The target is the BrnT family toxin from Cyanophyceae, and the binder is a nanobody; residues are numbered sequentially along each chain.

Target: MARSRFYLDRLKSTSNVHFPIEMKYQWDNNKATGNLRKHGIDFADAVSIFKDDLAITIFDERFEEERYVTIGIDALGRVLVVVYTVRGDEIRLISARKATRKEQQQYQEG

Starting nanobody: QVQLQESGGGLVQAGGSLRLSCAASGNVRTISYTGWYRQAPGKEREFVAAILIGDSTYYADSVKGRFTISRDNAKNTVYLQMNSLKPEDTAVYYCASNYGLYWGQGTQVTVSS

Folding the sequences together gives this model.
């Protein structure tokens, strides 16, 4: 829906973003700036992968802090790998980058 | 395309128990997050509990110690066991999956004095 994409495109720069679907997206602004510089991905744009019904989500057991990794396609057609934490109904983004060729194959194969 | 169906709601006296179910069906690739939310008349929808793909659970402060969320992966079903129910728990309860991408239609829970 064009209004849904427009709504997402208007939600950048704040750590307290509310969507009609009740999940709250948050991030540290310094990390978002660093991520944009390092990977070229704006966190506000990256949250659109959570609307991808073909996204793959993995629990990353390697960290003491629980981290989740979602591989999904964003509103711009890019396959991204997004790392985040979850607390209740809040998603806090840690990093977002383009998927590697192997990760794109994983996304395509299911 | 995931369809969610809640069940288990009803009328119960204060102090009683109910078990809600959220059954997921359809073309399911990953069910990453299943949350329960509730909405009482005239109030905003509020978070109740969530279970994540790694089995971590979270609860709103108002239900901690009384409600338990769990999952049966073989049935693609998430449960909310609600004990020690209070009149303020009266609401329509909704399940949502994949961080709110999919929602059920809700089940009414009414707790009488």
């Amino acid at each position: 829906m064009a209004r849904s994409r427009f709504y997402l495109d208007r939600l950048k720069s704040t750590s307290n973003v509310h969507f009609p679907i009740e999940m709250k997206y948050q991030w540290d602004n310094n990390k978002a700036t660093g991520n944009l510089r390092k990977h070229g991905i704006d966190f506000a744009d990256a949250v659109s992968i959570f609307k991808d019904d073909l996204a793959i989500t993995i629990f990353d057991e390697r960290f003491e802090e629980e981290r989740y990794v979602t591989i999904g396609i964003d509103a711009l057609g890019r396959v991204l790998v997004v790392v985040y934490t979850v607390r209740g109904d809040e998603i806090r983004l840690i990093s977002a980058r383009k998927a590697t060729r192997k990760e794109q194959q994983q996304y395509q194969e299911g | 395309q995931v369809q969610l169906q809640e069940s288990g709601g009803g009328l119960v006296q204060a102090g009683g128990s109910l078990r809600l179910s959220c059954a997921a069906s359809g073309n399911v690739r990953t069910i990453s997050y299943t949350g329960w939310y509730r909405q009482a008349p005239g109030k905003e929808r509020e978070f109740v509990a969530a279970i994540l793909i790694g089995d971590s659970t979270y609860y709103a402060d108002s239900v901690k110690g009384r409600f338990t969320i769990s999952r049966d992966n073989a049935k693609n079903t998430v449960y909310l066991q609600m004990n020690s129910l209070k009149p303020e728990d009266t609401a329509v309860y909704y399940c949502a999956s994949n961080y709110g991408l999919y929602w059920g239609q809700g089940t009414q829970v009414t707790v009488s004095s």

Every structure and binding outcome described here is the output of a structure prediction model, not a laboratory measurement.

The first mutant carries two swaps, L52R and Y99W, and is compared with the starting nanobody, the first incumbent. Leu52, in CDR2, packs against Tyr68 and Val86 on the target's strands. Tyr99, in CDR3, sits among target residues Met23, Phe50, Tyr84, Val86 and Ile91, and hydrogen-bonds to Tyr84. The double mutant is much less likely to bind, by the model, and the incumbent stays. Neither new side chain can be placed with confidence, so there are no new contacts to read. Arg52 would bring charge to an apolar contact, which may hurt, but the pair cannot be separated.

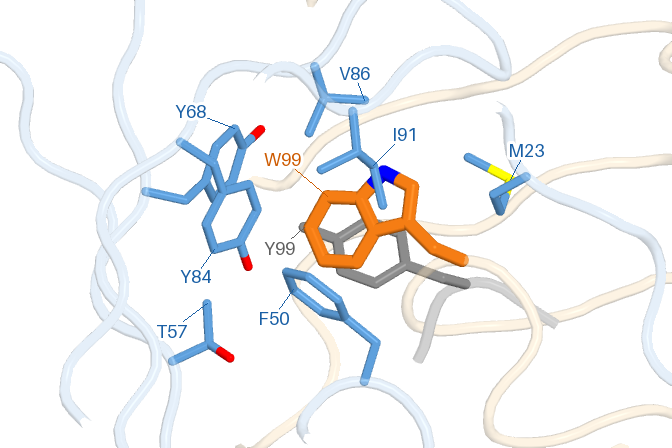
Close-up of Y99W, with the old side chain in gray, the new one in orange, and target residues Met23, Phe50, Thr57, Tyr68, Tyr84, Val86 and Ile91 in blue. Here and below, any dashes link polar atoms that lie close in one sampled model; a bond that most other predictions lack is treated as absent in the text.

The next mutant combines A50L with Y99W. Ala50, in CDR2, only grazes the target's Gly88, while Tyr99 has the contacts just described. By the model, this mutant too is much less likely to bind than the incumbent, which is kept. Again the model gives no reliable position for Leu50 or Trp99. Y99W is common to both failures, but each time it came with a second swap, so its own share remains open.

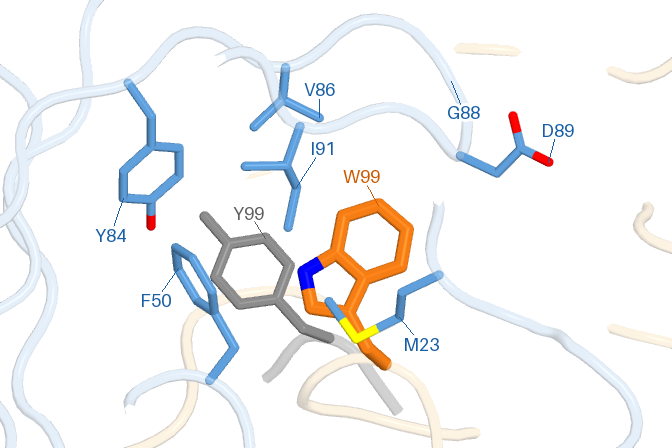
Close-up of Y99W, drawn with target residues Met23, Phe50, Tyr84, Val86, Gly88, Asp89 and Ile91.

Y33F is a single swap in CDR1. Tyr33 packs on the target's Met23 and Val86, and its side chain hydrogen-bonds to the backbone of Gly88. Removing the hydroxyl leaves a mutant that is much less likely to bind, by the model, so the incumbent is unchanged. Phe33 has no dependable pose. Since the two side chains differ only by that hydroxyl, the lost hydrogen bond is the likely reason.

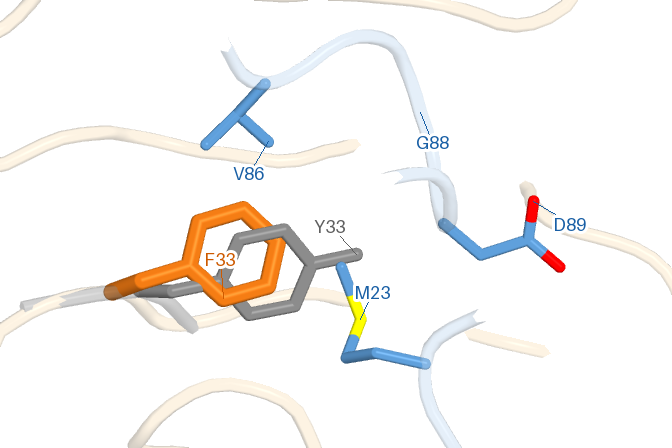
Close-up of Y33F, drawn with target residues Met23, Val86, Gly88 and Asp89.

S56D changes a CDR2 serine that hydrogen-bonds to the target's Glu66. The model rates the mutant less likely to bind, and the incumbent holds. Asp56 now hydrogen-bonds to the target's Tyr68, but its negative charge lies close to that of Glu66. Repulsion between the two probably outweighs the new bond. Elsewhere, Trp103 gains a contact with Ile21 and Arg29 loses one with Gly110.

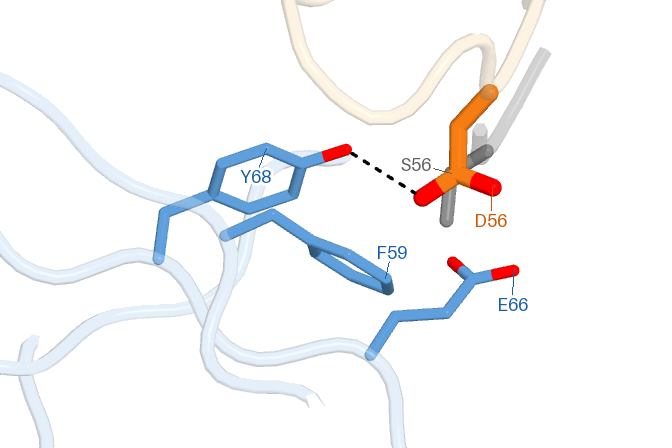
Close-up of S56D, drawn with target residues Phe59, Glu66 and Tyr68.

G100L gives a side chain to a CDR3 glycine that has no steady contact with the target. This mutant is more likely to bind, by the model, and becomes the new incumbent. Leu100 packs on Ile21, Glu22 and Met23 in a target loop, and binder Tyr37 also reaches Ile21. Tyr58 loses its hydrogen bond to Glu66. The likely gain is apolar surface newly buried against Ile21 and Met23.

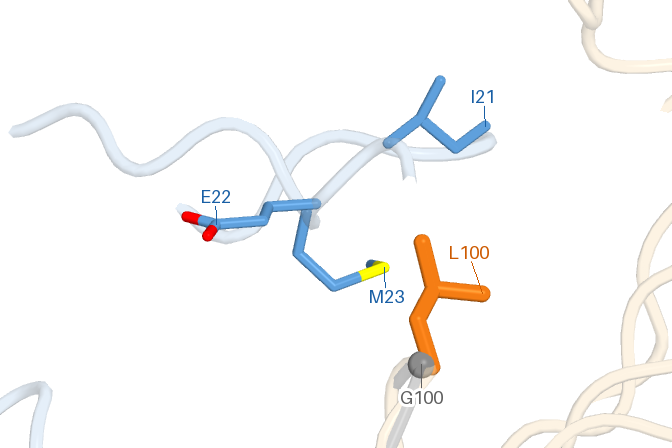
Close-up of G100L, drawn with target residues Ile21, Glu22 and Met23.

With Leu100 in place, L52I is tried in CDR2, where Leu52 packs on the target's Tyr68 and Val86. The model sees the mutant as about equally likely to bind, and the incumbent is retained. Ile52 touches the same two residues. The two side chains are alike in size and polarity, which fits the lack of change.

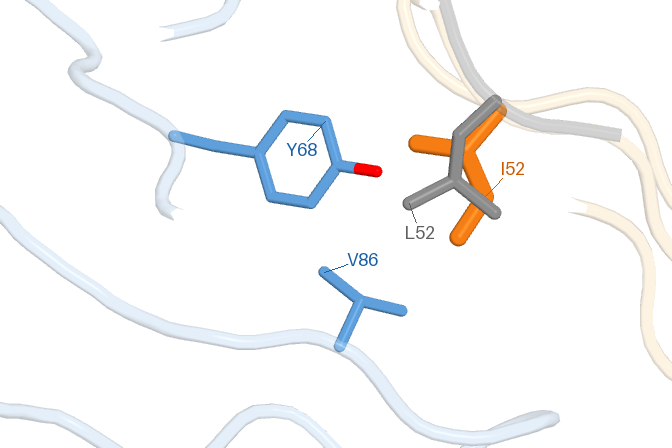
Close-up of L52I, drawn with target residues Tyr68 and Val86.

L100R returns to the CDR3 position that now packs on Ile21, Glu22 and Met23. It makes the mutant much less likely to bind, by the model, and Leu100 stays. Arg100 cannot be placed with confidence. Although Glu22 might seem to invite a positive charge, the apolar Ile21 and Met23 probably suit leucine better.

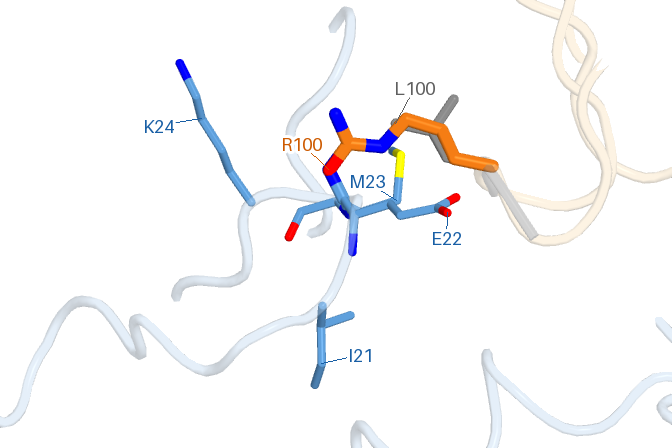
Close-up of L100R, drawn with target residues Ile21, Glu22, Met23 and Lys24.

Y33H goes back to CDR1. In the incumbent, Tyr33 packs on Met23, Val86 and Gly88 and hydrogen-bonds to the backbone of Gly88. With histidine there, the mutant is much less likely to bind, by the model, and is not carried forward. His33 packs on the target's Tyr68 instead, and all of the tyrosine's contacts are gone. A new contact between binder Ile53 and the target's Thr57 does not make up for them. The smaller, more polar ring is probably a poor substitute beside Met23 and Val86.

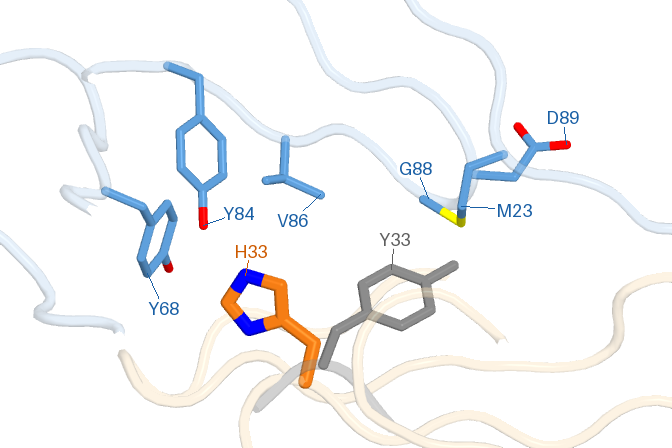
Close-up of Y33H, drawn with target residues Met23, Tyr68, Tyr84, Val86, Gly88 and Asp89.

Y33S tests the same position, with the same tyrosine contacts at stake. This mutant is also much less likely to bind, by the model, and the incumbent remains. Ser33 has no trustworthy pose. Serine keeps a hydroxyl but lacks the ring, so it is probably too small to replace the packing on Met23 and Val86.

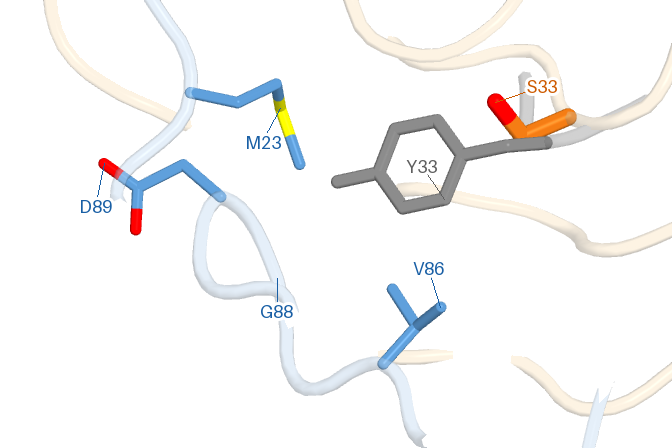
Close-up of Y33S, drawn with target residues Met23, Val86, Gly88 and Asp89.

L100F replaces the CDR3 leucine, which packs on Ile21, Glu22 and Met23, with an aromatic residue. By the model, the mutant is much less likely to bind, and Leu100 is kept. Yet Phe100 packs on the same three target residues, and Ile53 gains contact with Thr57. The contacts do not explain the drop.

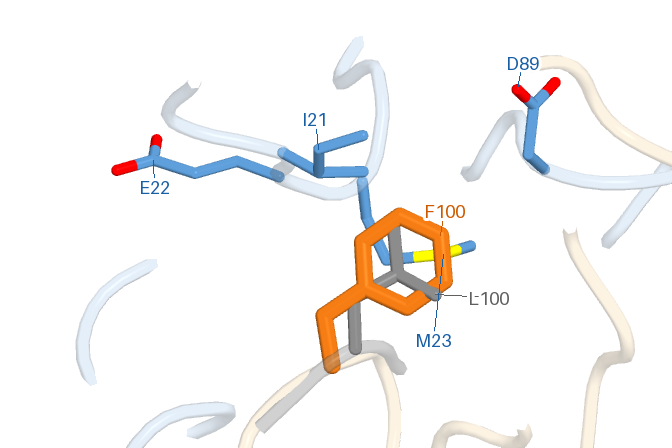
Close-up of L100F, drawn with target residues Ile21, Glu22, Met23 and Asp89.

L101Y alters the neighbouring CDR3 residue, which packs on the target's Lys51 and Asp53. The mutant is less likely to bind, by the model, and the incumbent stands. Tyr101 still packs on Lys51 but no longer on Asp53. Other binder residues move in on Asp53: Val28 packs on it, the backbone of Arg29 hydrogen-bonds to its backbone, and Tyr102 hydrogen-bonds to it. With contacts both lost and gained, the reason for the decline is unclear.

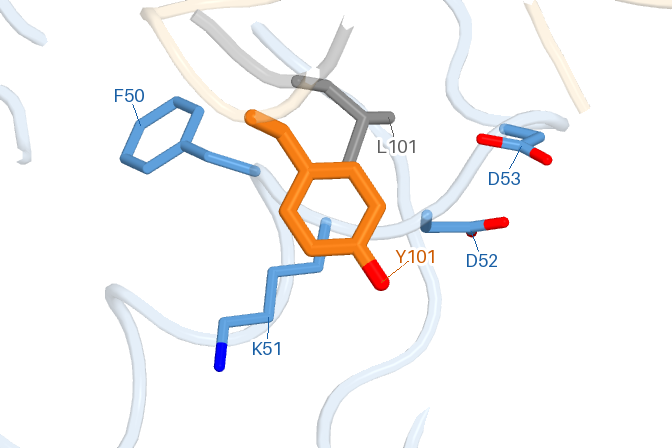
Close-up of L101Y, drawn with target residues Phe50, Lys51, Asp52 and Asp53.

The next mutant pairs L52Y in CDR2 with N98L in CDR3. Leu52 packs on Tyr68 and Val86, while Asn98 makes only slight contact with Phe50. Together the swaps make binding much less likely, by the model, and neither is adopted. Tyr52 keeps the leucine's contacts and adds a hydrogen bond to the backbone of Gly88; Leu98 packs on Asp53. Meanwhile Tyr33 loses its own hydrogen bond to Gly88 and its packing on Val86, and Tyr99 loses Val86 too. Tyr52 may be displacing Tyr33 at Gly88, though N98L could also contribute.

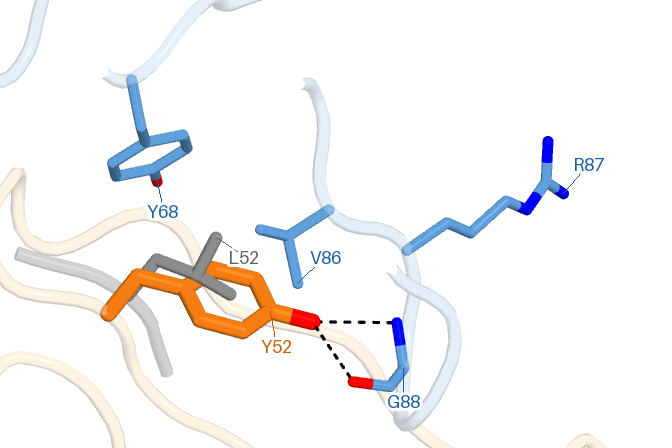
Close-up of L52Y, drawn with target residues Tyr68, Val86, Arg87 and Gly88.

N98W tests position 98 alone, again starting from an asparagine that lightly touches Phe50. The result is a mutant much less likely to bind, by the model, and Asn98 is kept. Trp98 has no confident placement. Tryptophan is far larger than asparagine, and there may simply be no room for it here.

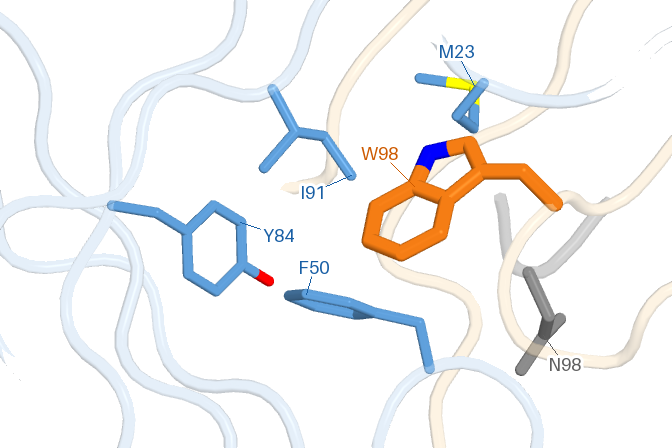
Close-up of N98W, with the mutant laid onto the earlier design's pose and target residues Met23, Phe50, Tyr84 and Ile91 drawn.

Y58N shortens a CDR2 side chain. Tyr58 hydrogen-bonds to the backbone of the target's Val86 and packs on Arg87 and Gly88. The mutant is more likely to bind, by the model, and becomes the incumbent. Asn58 hydrogen-bonds to the backbone of Gly88 and packs there, while Arg29 gains contact with Ile56. A compact polar side chain probably suits this exposed stretch of backbone better than a bulky ring.

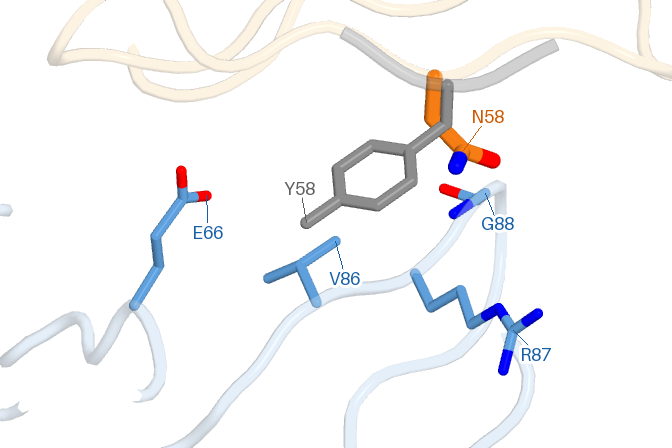
Close-up of Y58N, drawn with target residues Glu66, Val86, Arg87 and Gly88.

Y33R and N58T come together in the next mutant. Tyr33 packs on Met23 and Val86 and hydrogen-bonds to the backbone of Gly88; Asn58 has the Gly88 contacts just gained. The pair is less likely to bind than the incumbent, by the model, and both residues stay as they were. Arg33 keeps Met23 and the hydrogen bond to Gly88 and forms a salt bridge with Asp89, but loses Val86. Thr58 hardly meets Gly88. Tyr37 gains a hydrogen bond to Asp89, whereas Phe47 loses Gly88 and Arg29 loses Ile56. Weaker contact at Gly88 may be to blame, but the two swaps cannot be told apart.

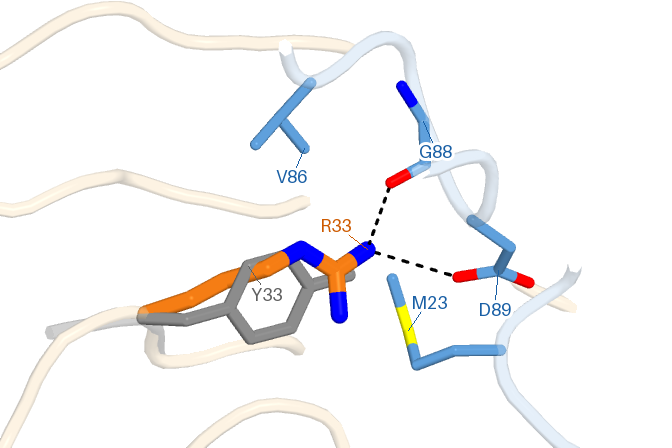
Close-up of Y33R, drawn with target residues Met23, Val86, Gly88 and Asp89.

Y99F takes only the hydroxyl from the CDR3 tyrosine that packs among Met23, Phe50, Tyr84, Val86 and Ile91 and hydrogen-bonds to Tyr84. The mutant is less likely to bind, by the model, so Tyr99 stays. Phe99 keeps most of the packing but loses Val86 and the hydrogen bond; Arg29 also loses Ile56. The missing hydrogen bond is the likeliest cause.

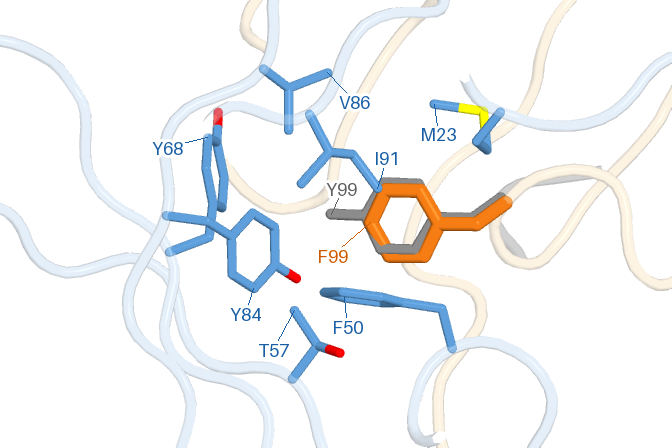
Close-up of Y99F, drawn with target residues Met23, Phe50, Thr57, Tyr68, Tyr84, Val86 and Ile91.

Two CDR1 swaps follow in one mutant, R29Y and Y33W. Arg29 hydrogen-bonds to the backbones of Leu54 and Tyr107 and packs on Leu54, Ile56 and Gly110. Tyr33 packs on Met23 and Val86 and hydrogen-bonds to the backbone of Gly88. Together they make a mutant more likely to bind, by the model, and it becomes the incumbent. Tyr29 barely meets Gly110, so most of the arginine's contacts vanish. Trp33 keeps Met23 and the hydrogen bond to Gly88, and packs on Asp89 in place of Val86. Tyr37 hydrogen-bonds to Asp89, Ile53 reaches Ile58 and Phe59, and Trp103 loses Ile21. The broad, hydrogen-bonding ring of Trp33 may account for the gain, but R29Y was not tested alone.

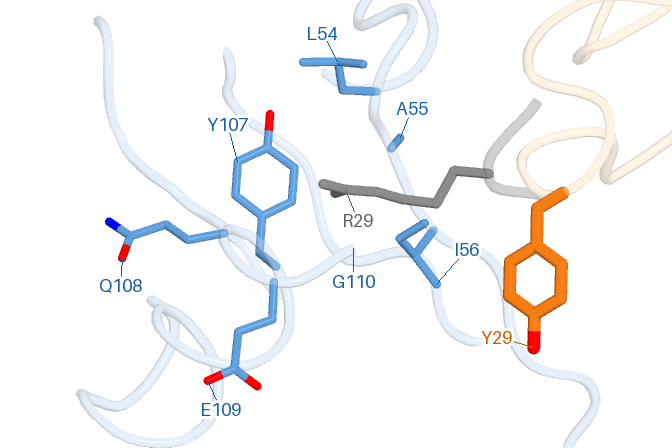
Close-up of R29Y, drawn with target residues Leu54, Ala55, Ile56, Tyr107, Gln108, Glu109 and Gly110.

Y99F is then tried on this new incumbent, where Tyr99 has the same five packing partners and the hydrogen bond to Tyr84. By the model, the mutant is less likely to bind, and the tyrosine is retained. This time Phe99 keeps all five packing contacts and loses only the hydrogen bond, while Tyr102 gains one to Asp53. That again points to the hydroxyl of Tyr99.

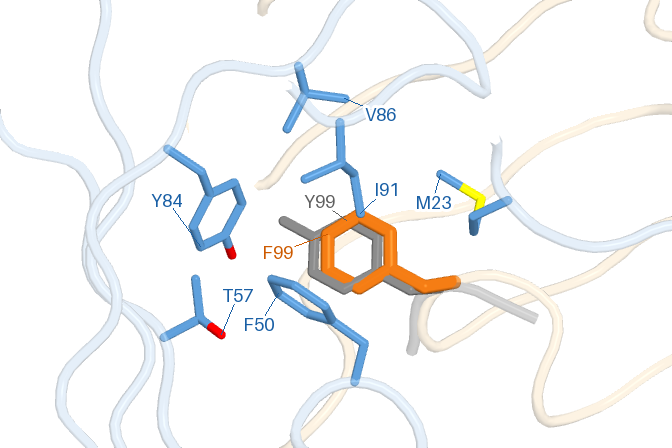
Close-up of Y99F, drawn with target residues Met23, Phe50, Thr57, Tyr84, Val86 and Ile91.

Another mutant joins Y99F with L100G, putting at stake both the hydrogen bond to Tyr84 and the packing of Leu100 on Ile21, Glu22 and Met23. It is much less likely to bind, by the model, and the incumbent is kept. Phe99 retains its packing, but Gly100 has no steady contact. New contacts from Arg45 to Phe19 and Trp103 to Ile21, and a hydrogen bond from Tyr102 to Asp53, do not rescue it. Y99F alone costs less on this same incumbent, so losing the leucine probably adds to the harm.

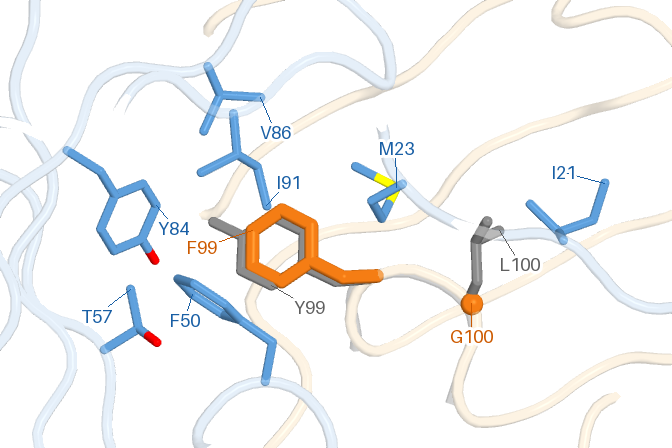
Close-up of Y99F and L100G, drawn with target residues Ile21, Met23, Phe50, Thr57, Tyr84, Val86 and Ile91.

The best design is therefore the incumbent carrying R29Y, Y33W, Y58N and G100L, which the model rates much more likely to bind than the starting nanobody.

Final nanobody: QVQLQESGGGLVQAGGSLRLSCAASGNVYTISWTGWYRQAPGKEREFVAAILIGDSTNYADSVKGRFTISRDNAKNTVYLQMNSLKPEDTAVYYCASNYLLYWGQGTQVTVSS

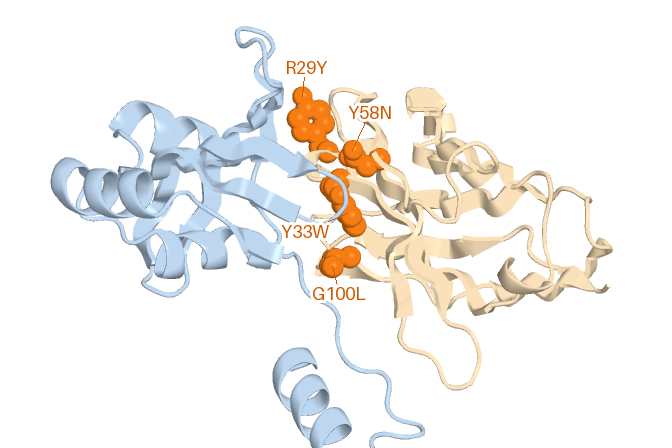
The whole final complex, with the target in pale blue, the binder in pale orange, and the side chains that differ from the start as orange spheres.

For this target, the predictions favor a binder built around a few demanding positions. Position 33 wants a large aromatic side chain that can also hydrogen-bond to the backbone of Gly88: tyrosine serves and tryptophan may serve better, though its gain came together with R29Y. Phenylalanine, histidine and serine all fail there. Position 99 wants tyrosine, for its packing around Met23 and Phe50 and its hydrogen bond to Tyr84.

Position 100 favors leucine against Ile21 and Met23; glycine leaves that surface uncovered, and arginine and phenylalanine do badly. Position 52 accepts leucine or isoleucine against Tyr68 and Val86, while arginine and tyrosine appear only in failed pairs. At 58, a compact asparagine that bonds to the backbone of Gly88 is preferred to tyrosine.

Position 56 should stay free of negative charge, because Glu66 is close by. Leucine is preferred to tyrosine at 101, and tryptophan should be avoided at 98. Arg29 seems dispensable despite its many contacts, at least alongside Trp33. More broadly, a longer list of contacts does not guarantee a better predicted binder.